Scientist: The target is the DUF3299 domain-containing protein from Luteolibacter pohnpeiensis.

Target sequence: MKMMKITYIMGCLPLLLSNVSAKANDGSVKIVTFKLLGLGSHPDGRPPIYPRSINELAGKKVKITGFVSPYDDPNHMIKLMLTEGAVGCFFCNPPEENGVVLVRFPKNAKPLKWDSDTLTIEGVFHLMGSDKNDDESNGFMYIIDDARVVK

Starting minibinder: PRRISVEEKDGRATVRIESGGKSASFDFDDPDRPEDYEELRDKARNSGIDIDSPVFFRHLRAFLLLLFRFPDLPLPPQ

This is the structural model for those sequences.
């Protein structure tokens, strides 16, 4: 017996240290462009189709710059839409479904006031249908959660 | 090419969609009434204009919100 006093030492398995391949948590921020997102498609009545270059971003921290569209109250935005083109140009060149990102800020974040400029947003990237209980995100091909404004 | 125009008068905004010699329009007076966006969508479809895009209607609502509810905010965008 005895143990060893360090019985919970888990001295059993250095192999436990080596068997986990958690490549998705490398910590780097992936730069995303609307040109890349434009490679996704959403055929009528079918799930969206994403190339590998978009699928591999799911769950990762990303950064994207775009024009801001209000989602609800433009004086107190806790959510917004990013597009490649400005909202005023919307009527000249309306965005495609694959050219819009829903951005959701943490509940404790200070609400933003819309001022019709571009923003650079960093947060956790998700694809449509990543959470079946999230009806709001099921209406967008691209979502960024836990977002913050960065420089 | 699709042409969209918005003309505001007397508390109403006429949104007109034109494409290929076809047109549809709706007079909005409240940006927060979902059935009015469905009506414009139905009018466009019945006129043969393909505009069944949730993104289009979300951005239209954003524009109408600025027009009706937030006139002191800067115009979109640069």
């Amino acid at each position: 017996m005895k143990m060893m006093k360090i019985t919970y030492i888990m001295g059993c398995l250095p192999l436990l240290l080596s068997n986990v391949s958690a490549k998705a948590n490398d910590g780097s921020v992936k730069i995303v462009t609307f040109k890349l997102l434009g490679l996704g498609s959403h055929p009528d009545g079918r799930p969206p189709i994403y190339p590998r270059s978009i699928n591999e971003l799911a769950g990762k921290k990303v950064k994207i710059t775009g024009f801001v569209s209000p989602y609800d109250d433009p004086n107190h935005m806790i959510k917004l839409m990013l597009t490649e083109g400005a909202v005023g140009c919307f009527f000249c060149n309306p965005p495609e479904e694959n050219g819009v990102v829903l951005v959701r800020f943490p509940k404790n974040a200070k609400p933003l006031k819309w001022d019709s400029d571009t923003l650079t947003i960093e947060g956790v990237f998700h694809l449509m249908g990543s959470d079946k209980n999230d009806d709001e995100s099921n209406g967008f091909m691209y979502i960024i959660d836990d977002a913050r404004v960065v420089k | 090419p699709r042409r969209i125009s918005v003309e505001e008068k007397d508390g109403r905004a006429t949104v007109r969609i034109e494409s290929g010699g076809k047109s549809a329009s709706f007079d909005f007076d409240d940006p927060d009434r979902p059935e009015d966006y469905e009506e414009l969508r139905d009018k466009a479809r019945n006129s043969g204009i393909d505009i069944d895009s949730p993104v289009f209607f979300r951005h239209l609502r954003a524009f109408l919100l600025l027009l009706f509810r937030f006139p002191d905010l800067p115009l979109p965008p640069q």

Every structure and change in binding here is computed, not measured.

How would you categorise V55A/F70N/P74R: affinity-enhancing, affinity-reducing or affinity-neutral?

Colleague: Affinity-reducing, in the prediction, so the starting design remains the parent. Binder V55, in helix 2, rests against target E97 and V100, while loop residue F70 covers target D73 and P74. The binder's own P74 only grazes the target. The mutant has no reliable pose. Lost hydrophobic surface may be responsible, but the mutations cannot be separated.

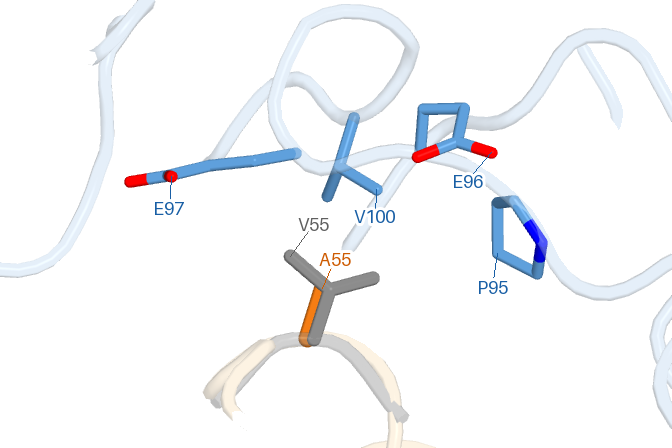
V55A overlaid on the parent's pose near target E97 and V100, with the old side chain gray, the new one orange and target residues blue. Throughout, dashed lines are the polar contacts of just the one model drawn; the text follows the consensus of the predictions, so the two can differ.

Scientist: Classify the effect of L60K/R61V/L73F: enhancing, neutral or detrimental?

Colleague: Predicted to be detrimental, with no dependable placement. In the parent's helix 2, L60 brushes target F90, and R61 makes a salt bridge with target D72 and a hydrogen bond to the Y71 backbone. Binder L73, in a loop, touches target P74. Valine can make neither of arginine's polar interactions, which may contribute.

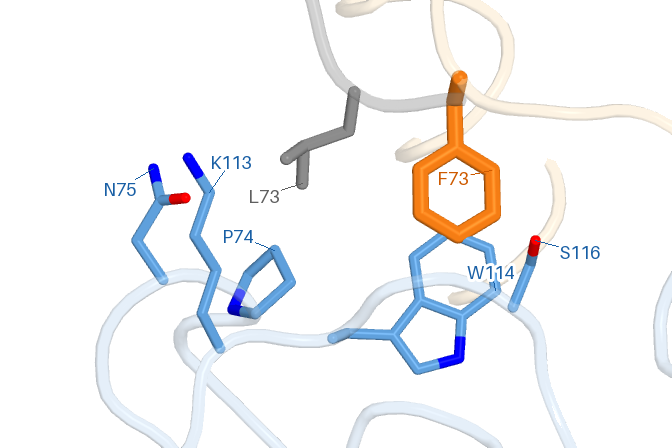
L73F overlaid on the parent's pose near target P74 and W114.

Scientist: Which bin does R2S go in: stronger binder, weaker binder or no change?

Colleague: Weaker binder, as modelled, and its pose is uncertain. Binder R2 sits in a loop and only just reaches target P94, so the contacts don't explain the loss.

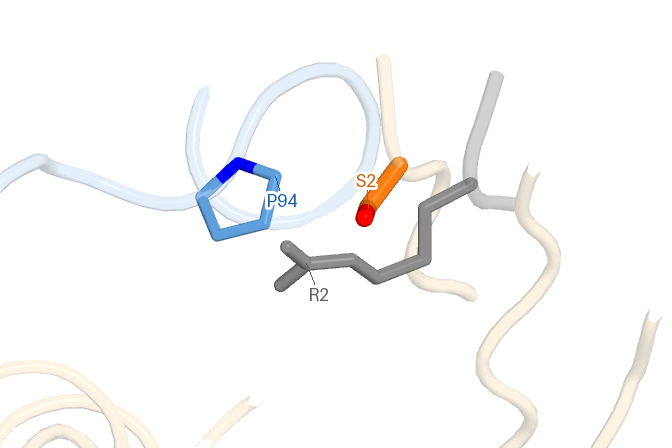
R2S beside target P94.

Scientist: Does H59M/L73H/P76S cost us anything in binding?

Colleague: No, it gains a great deal of predicted binding and becomes the parent. Binder H59, in helix 2, hydrogen-bonds to target S69 amid a largely nonpolar patch of M81, T83, F90, P95 and V100. Methionine gives up that bond and lies against S69, T83, F90 and P95, where a flexible hydrophobic chain plausibly fits better.

In the binder's loop, H73 trades leucine's contact with target P74 for a light touch on W114, and S76 loses proline's contacts with V87 and W114. The pose shifts, bringing binder L65 onto target P70 and L66 onto V87. No single mutation can take the credit.

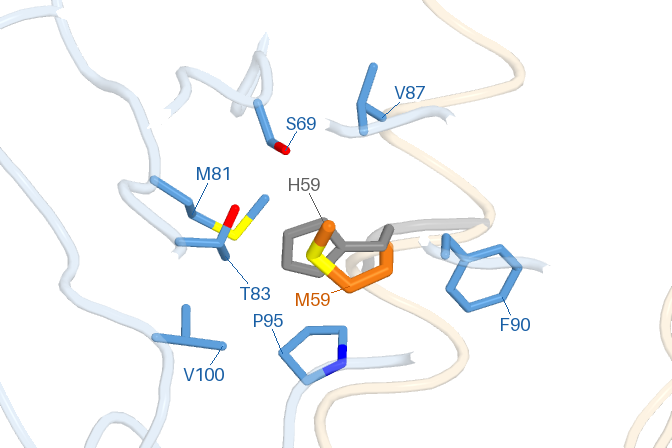
H59M among target S69, T83, F90 and P95.

Scientist: Does D52E/A62D/R69Y bind less well than this parent?

Colleague: Yes, far less well in the prediction, with no trustworthy pose. Binder D52 has no lasting target contact, and R69, in helix 2, touches target P74 and makes a backbone hydrogen bond with N75. Binder A62 sits against target S69 and P70, so I suspect the cost of burying an aspartate there.

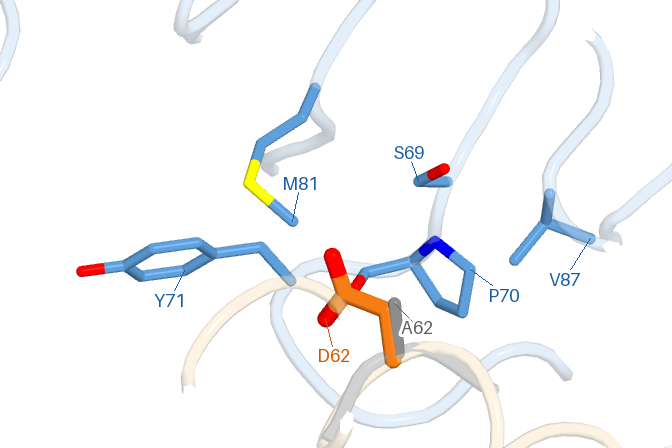
A62D overlaid on the parent's pose near target S69 and P70.

Scientist: Which better describes R58E/L60Y/H73Y: stronger than the parent, or weaker?

Colleague: Much weaker, by prediction. The parent's R58, in helix 2, lies against target M81 and F140 and hydrogen-bonds to the G139 backbone. Binder L60 contacts target F90, and H73 skims W114. The mutant reverses a charge and adds two bulky rings, but without a credible pose I can't say which matters.

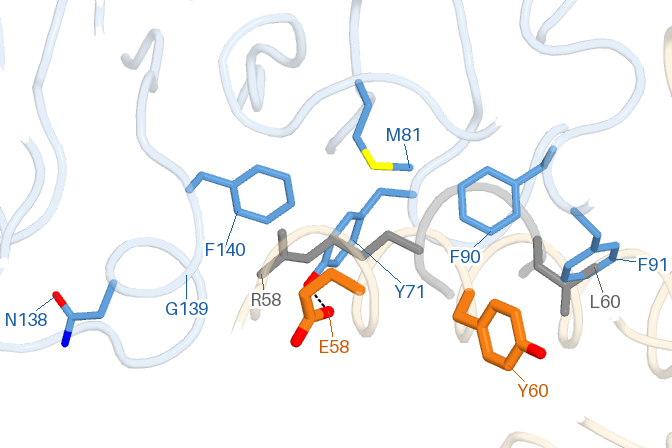
R58E and L60Y near target M81, F90 and F140.

Scientist: How would you categorise F56Y/P74K?

Colleague: About affinity-neutral as computed, so the parent stays. Tyrosine at binder position 56 keeps phenylalanine's contact with target F90, suggesting room for the hydroxyl. Lysine at binder position 74 loses proline's contacts with target W114 and S116, and binder M59 leaves target S69, with little net effect.

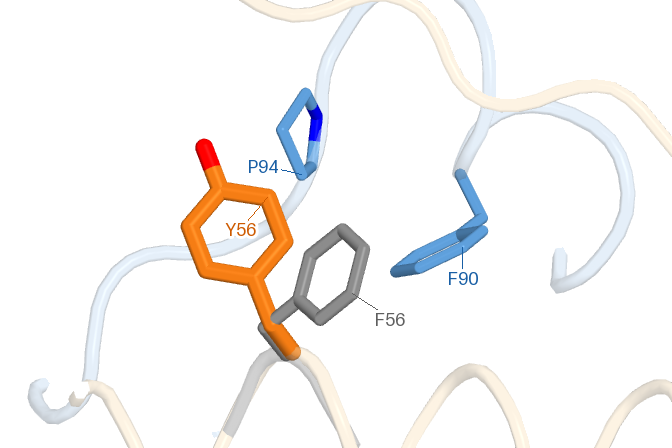
F56Y near target F90 and P94.

Scientist: And V55K: enhancing, neutral or detrimental?

Colleague: Strongly detrimental to predicted affinity. Binder V55 nestles against target E96, E97 and V100. The glutamates might seem to invite lysine, but it instead contacts target F140 and hydrogen-bonds to the G139 backbone. The pose moves, pulling binder F56 off target F90 and R58 off M81 and F140. I infer that this site prefers a compact nonpolar side chain.

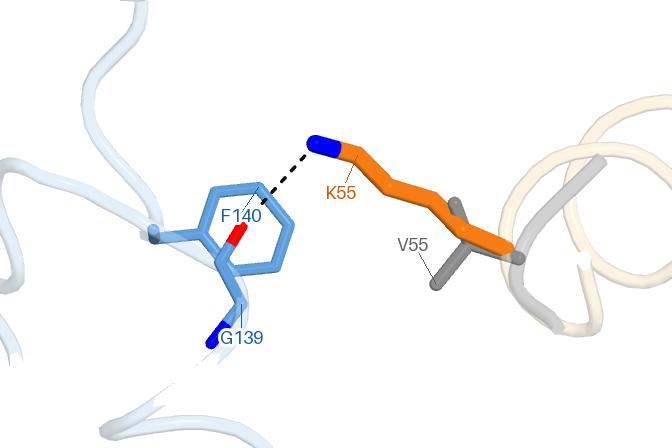
V55K near target G139 and F140, with the parent overlaid on the mutant's pose.

Scientist: Sort A62S/R69Y/F70L: stronger binder, weaker binder or no change?

Colleague: Essentially no predicted change, and we keep the parent. Binder S62 retains alanine's contacts with target S69 and P70 and adds a hydrogen bond to the P70 backbone. Binder Y69 still touches target P74 but loses the bond to N75, while L70 keeps target P74 and W114 and lets go of K113. Since R69Y is tolerated here, A62D or D52E looks likelier to explain the earlier loss.

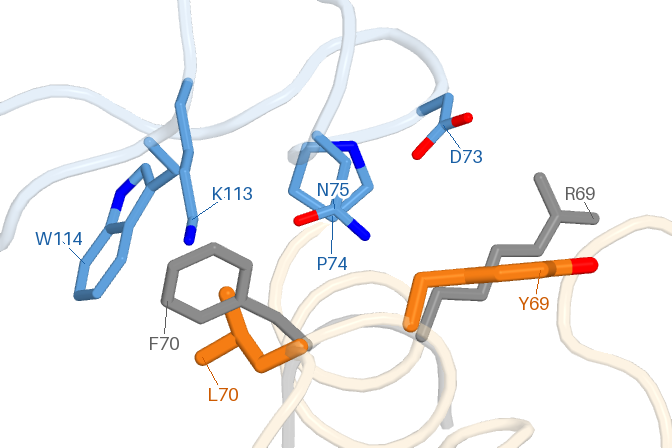
F70L and R69Y near target P74, N75 and W114.

Scientist: Is there any cost in binding with A62Y/L66I?

Colleague: Yes, a large predicted loss. Tyrosine at binder position 62 leaves target S69 and P70 for Y71 and M81, hydrogen-bonding to the Y71 backbone. Further along helix 2, isoleucine keeps L66's contacts with target P70 and P74 but loses V87 and W114. The binder shifts, and its L60 comes off target F90. The tyrosine may be too big, though isoleucine's branching could also matter.

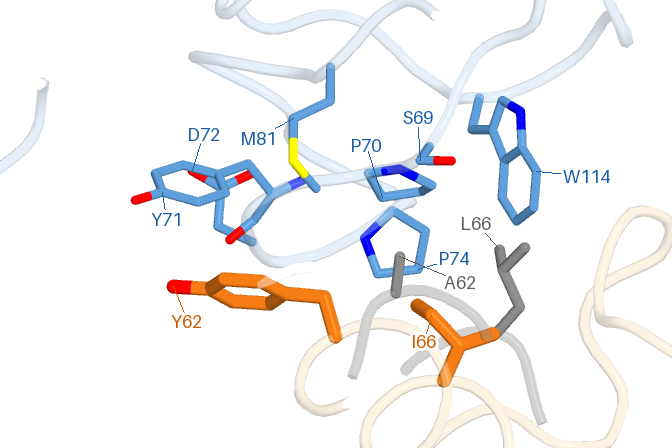
A62Y and L66I near target P70, Y71, P74 and M81.

Scientist: Does L66Y/F70A bind less well than the parent?

Colleague: Yes, it is expected to bind much less well. Binder L66 and F70 together cover target P74 and W114. Y66 reaches only target V87 and G88, and A70 makes no persistent contact. Binder I4 and F56 also lose target F91 and F90, respectively. Uncovering the proline and tryptophan is a likely cause.

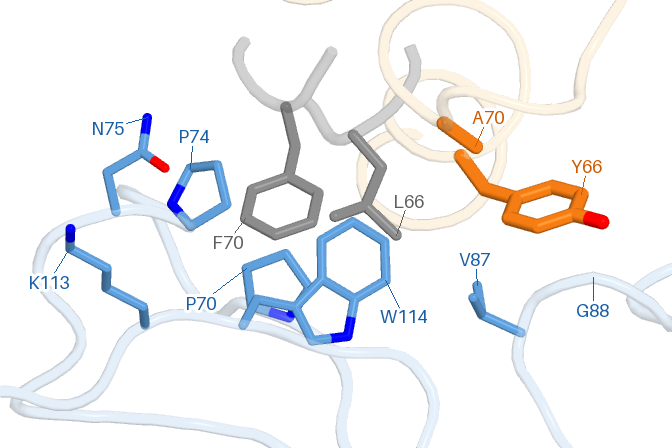
L66Y and F70A near target P74, V87, G88 and W114.

Scientist: Is A62G a stronger binder than the parent, or a weaker one?

Colleague: A stronger one in the prediction, and it becomes the parent. Without the methyl group, binder position 62 loses target S69 and scarcely meets P70. Binder P54 gains target G139 and F70 gains N75, while R58 leaves M81. Glycine usually destabilises helices, but here it may let helix 2 settle differently against the target.

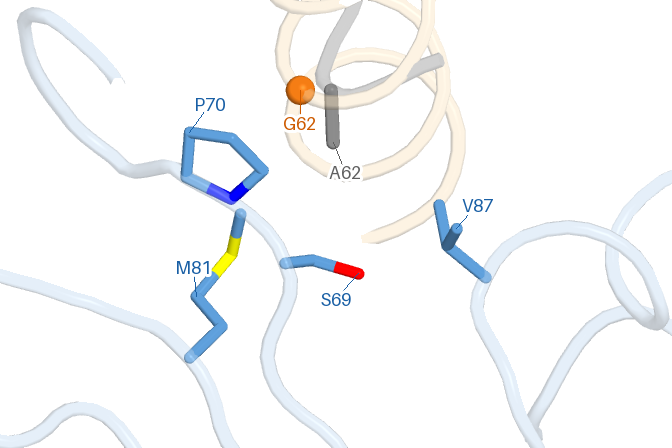
A62G near target S69 and P70.

Scientist: Is I4L/R58H/R61D affinity-enhancing, affinity-reducing or affinity-neutral?

Colleague: Sharply affinity-reducing, as modelled. In the binder's first strand, L4 keeps target F90 and F91, adding P94 and a backbone hydrogen bond with F91. Binder H58 keeps arginine's contacts with target N138 and F140 and adds Y71. But binder D61 loses the hydrogen bond to the target's Y71 backbone, and L65, L66 and R69 each lose a contact. An aspartate near the target's acidic D72 is a plausible culprit.

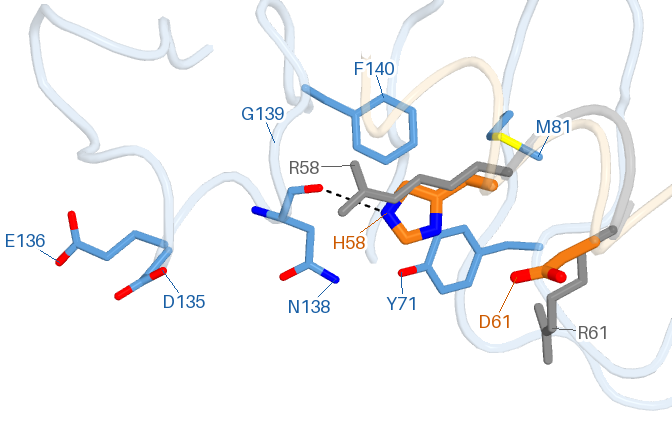
R58H and R61D near target Y71, N138 and F140.

Scientist: How would you classify R58E/G62A?

Colleague: Predicted to be enhancing, so both mutations go into the parent. Binder E58 keeps target F140 and swaps arginine's hydrogen bond to the N138 backbone for one to Y71, which it also lies against. The restored A62 lightly touches target P70, Y71 and M81. As the pose shifts, binder R61 forms a salt bridge with target D72, although binder D50 comes close to the like-charged target D44.

This mutant differs from the H59M/L73H/P76S design only by R58E, so glutamate earns the gain over that design. It also points to the tyrosines as the trouble in R58E/L60Y/H73Y.

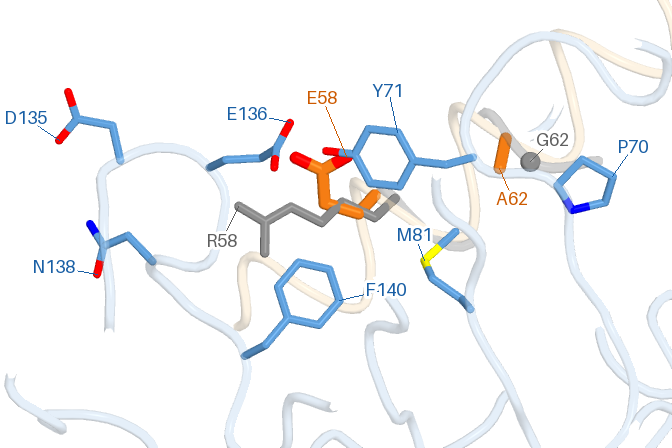
R58E and G62A near target P70, Y71, M81 and F140.

Scientist: Where does E58M/H73P/L75V fall: stronger, weaker or no change?

Colleague: Weaker, by prediction, with a shifted pose. Binder M58 contacts target M81 and F140 but loses the hydrogen bond to Y71. In the parent's loop, H73 touches target P74 and W114 and hydrogen-bonds to the W114 backbone, while L75 lies along W114, D115 and S116. Neither proline nor valine maintains a contact, so either region could account for the loss.

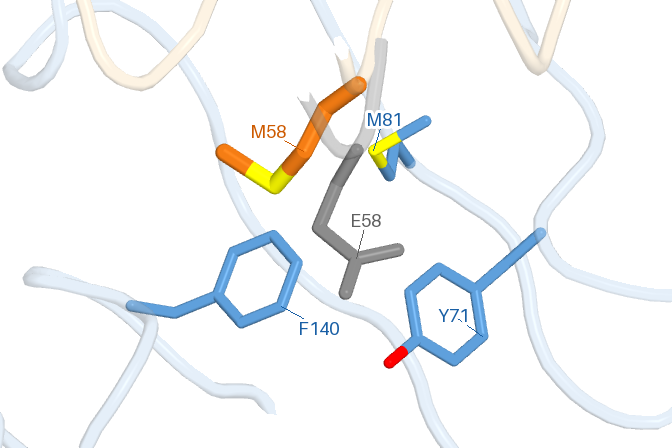
E58M near target Y71, M81 and F140.

Scientist: Does M59V/P77I cost us any binding?

Colleague: Yes, predicted binding drops. Valine at binder position 59 keeps target M81, F90 and P95 but no longer reaches V100. Position 77 has no sustained target contact with either side chain, so the shorter reach at 59 seems the likelier cause.

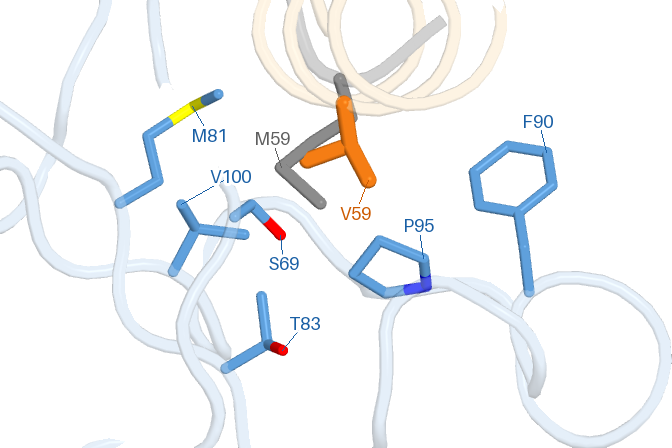
M59V among target M81, F90, P95 and V100.

Scientist: Does M59R/F63W/L65M bind less well than the parent?

Colleague: Yes, less well as computed. Binder R59 keeps target M81, P95 and V100 and adds T83, but loses F90 and brings charge into a nonpolar patch. Nearby in helix 2, W63 contacts target V87 in place of phenylalanine's partner F91, while M65 touches target D72 as leucine does. Losing those contacts with the two target phenylalanines may explain it.

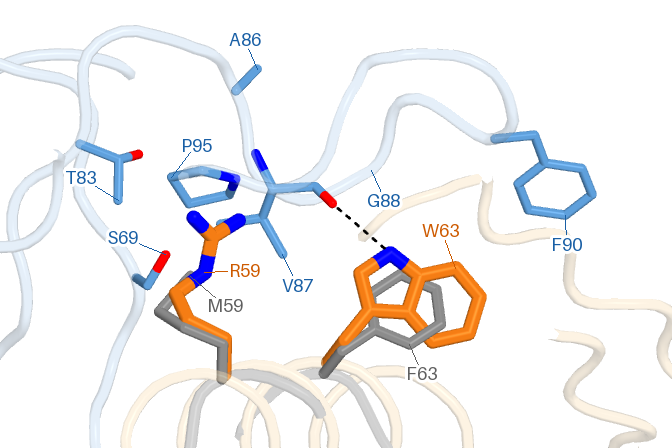
M59R and F63W near target T83, V87, F90 and P95.

Scientist: Which design comes out best overall?

Colleague: The one carrying R58E/H59M/L73H/P76S, with position 62 back at alanine. It is predicted to bind far better than the start, and its modelled interface is confident.

Final sequence: PRRISVEEKDGRATVRIESGGKSASFDFDDPDRPEDYEELRDKARNSGIDIDSPVFFEMLRAFLLLLFRFPDHPLSPQ

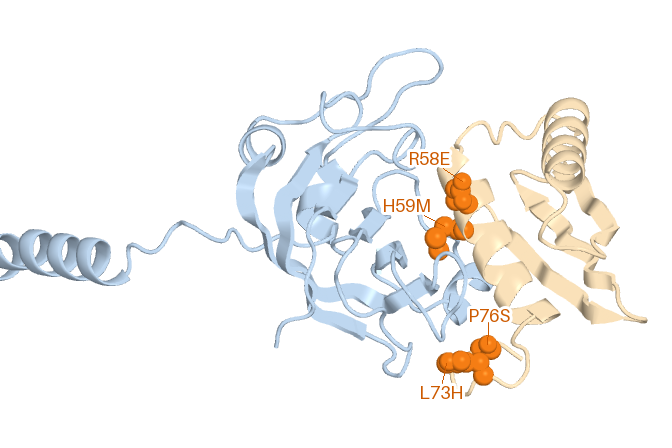
The final complex, with the target pale blue, the binder pale orange and side chains that differ from the start as orange spheres.

Scientist: What does this target want from a binder?

Colleague: The predictions favor a mostly nonpolar face on helix 2: compact valine at 55 against target V100, and methionine at 59 reaching M81, F90, P95 and V100. Binder I4, V6, L60 and F63 cover target F90 and F91, while L66 and a sizeable hydrophobe at 70 cover target P74. Binder H73 and L75 extend the interface over target W114.

At the polar edge, they favor glutamate at 58 for target Y71, and arginine at 61 for the Y71 backbone and D72. Position 62 appears to need something small, such as glycine, alanine or serine.

They argue against lysine at 55 and serine at 2. More tentatively, since these come in combinations, they disfavor a short or charged residue at 59, aspartate or tyrosine at 62, replacing R61 or L66, and shrinking F70 to alanine.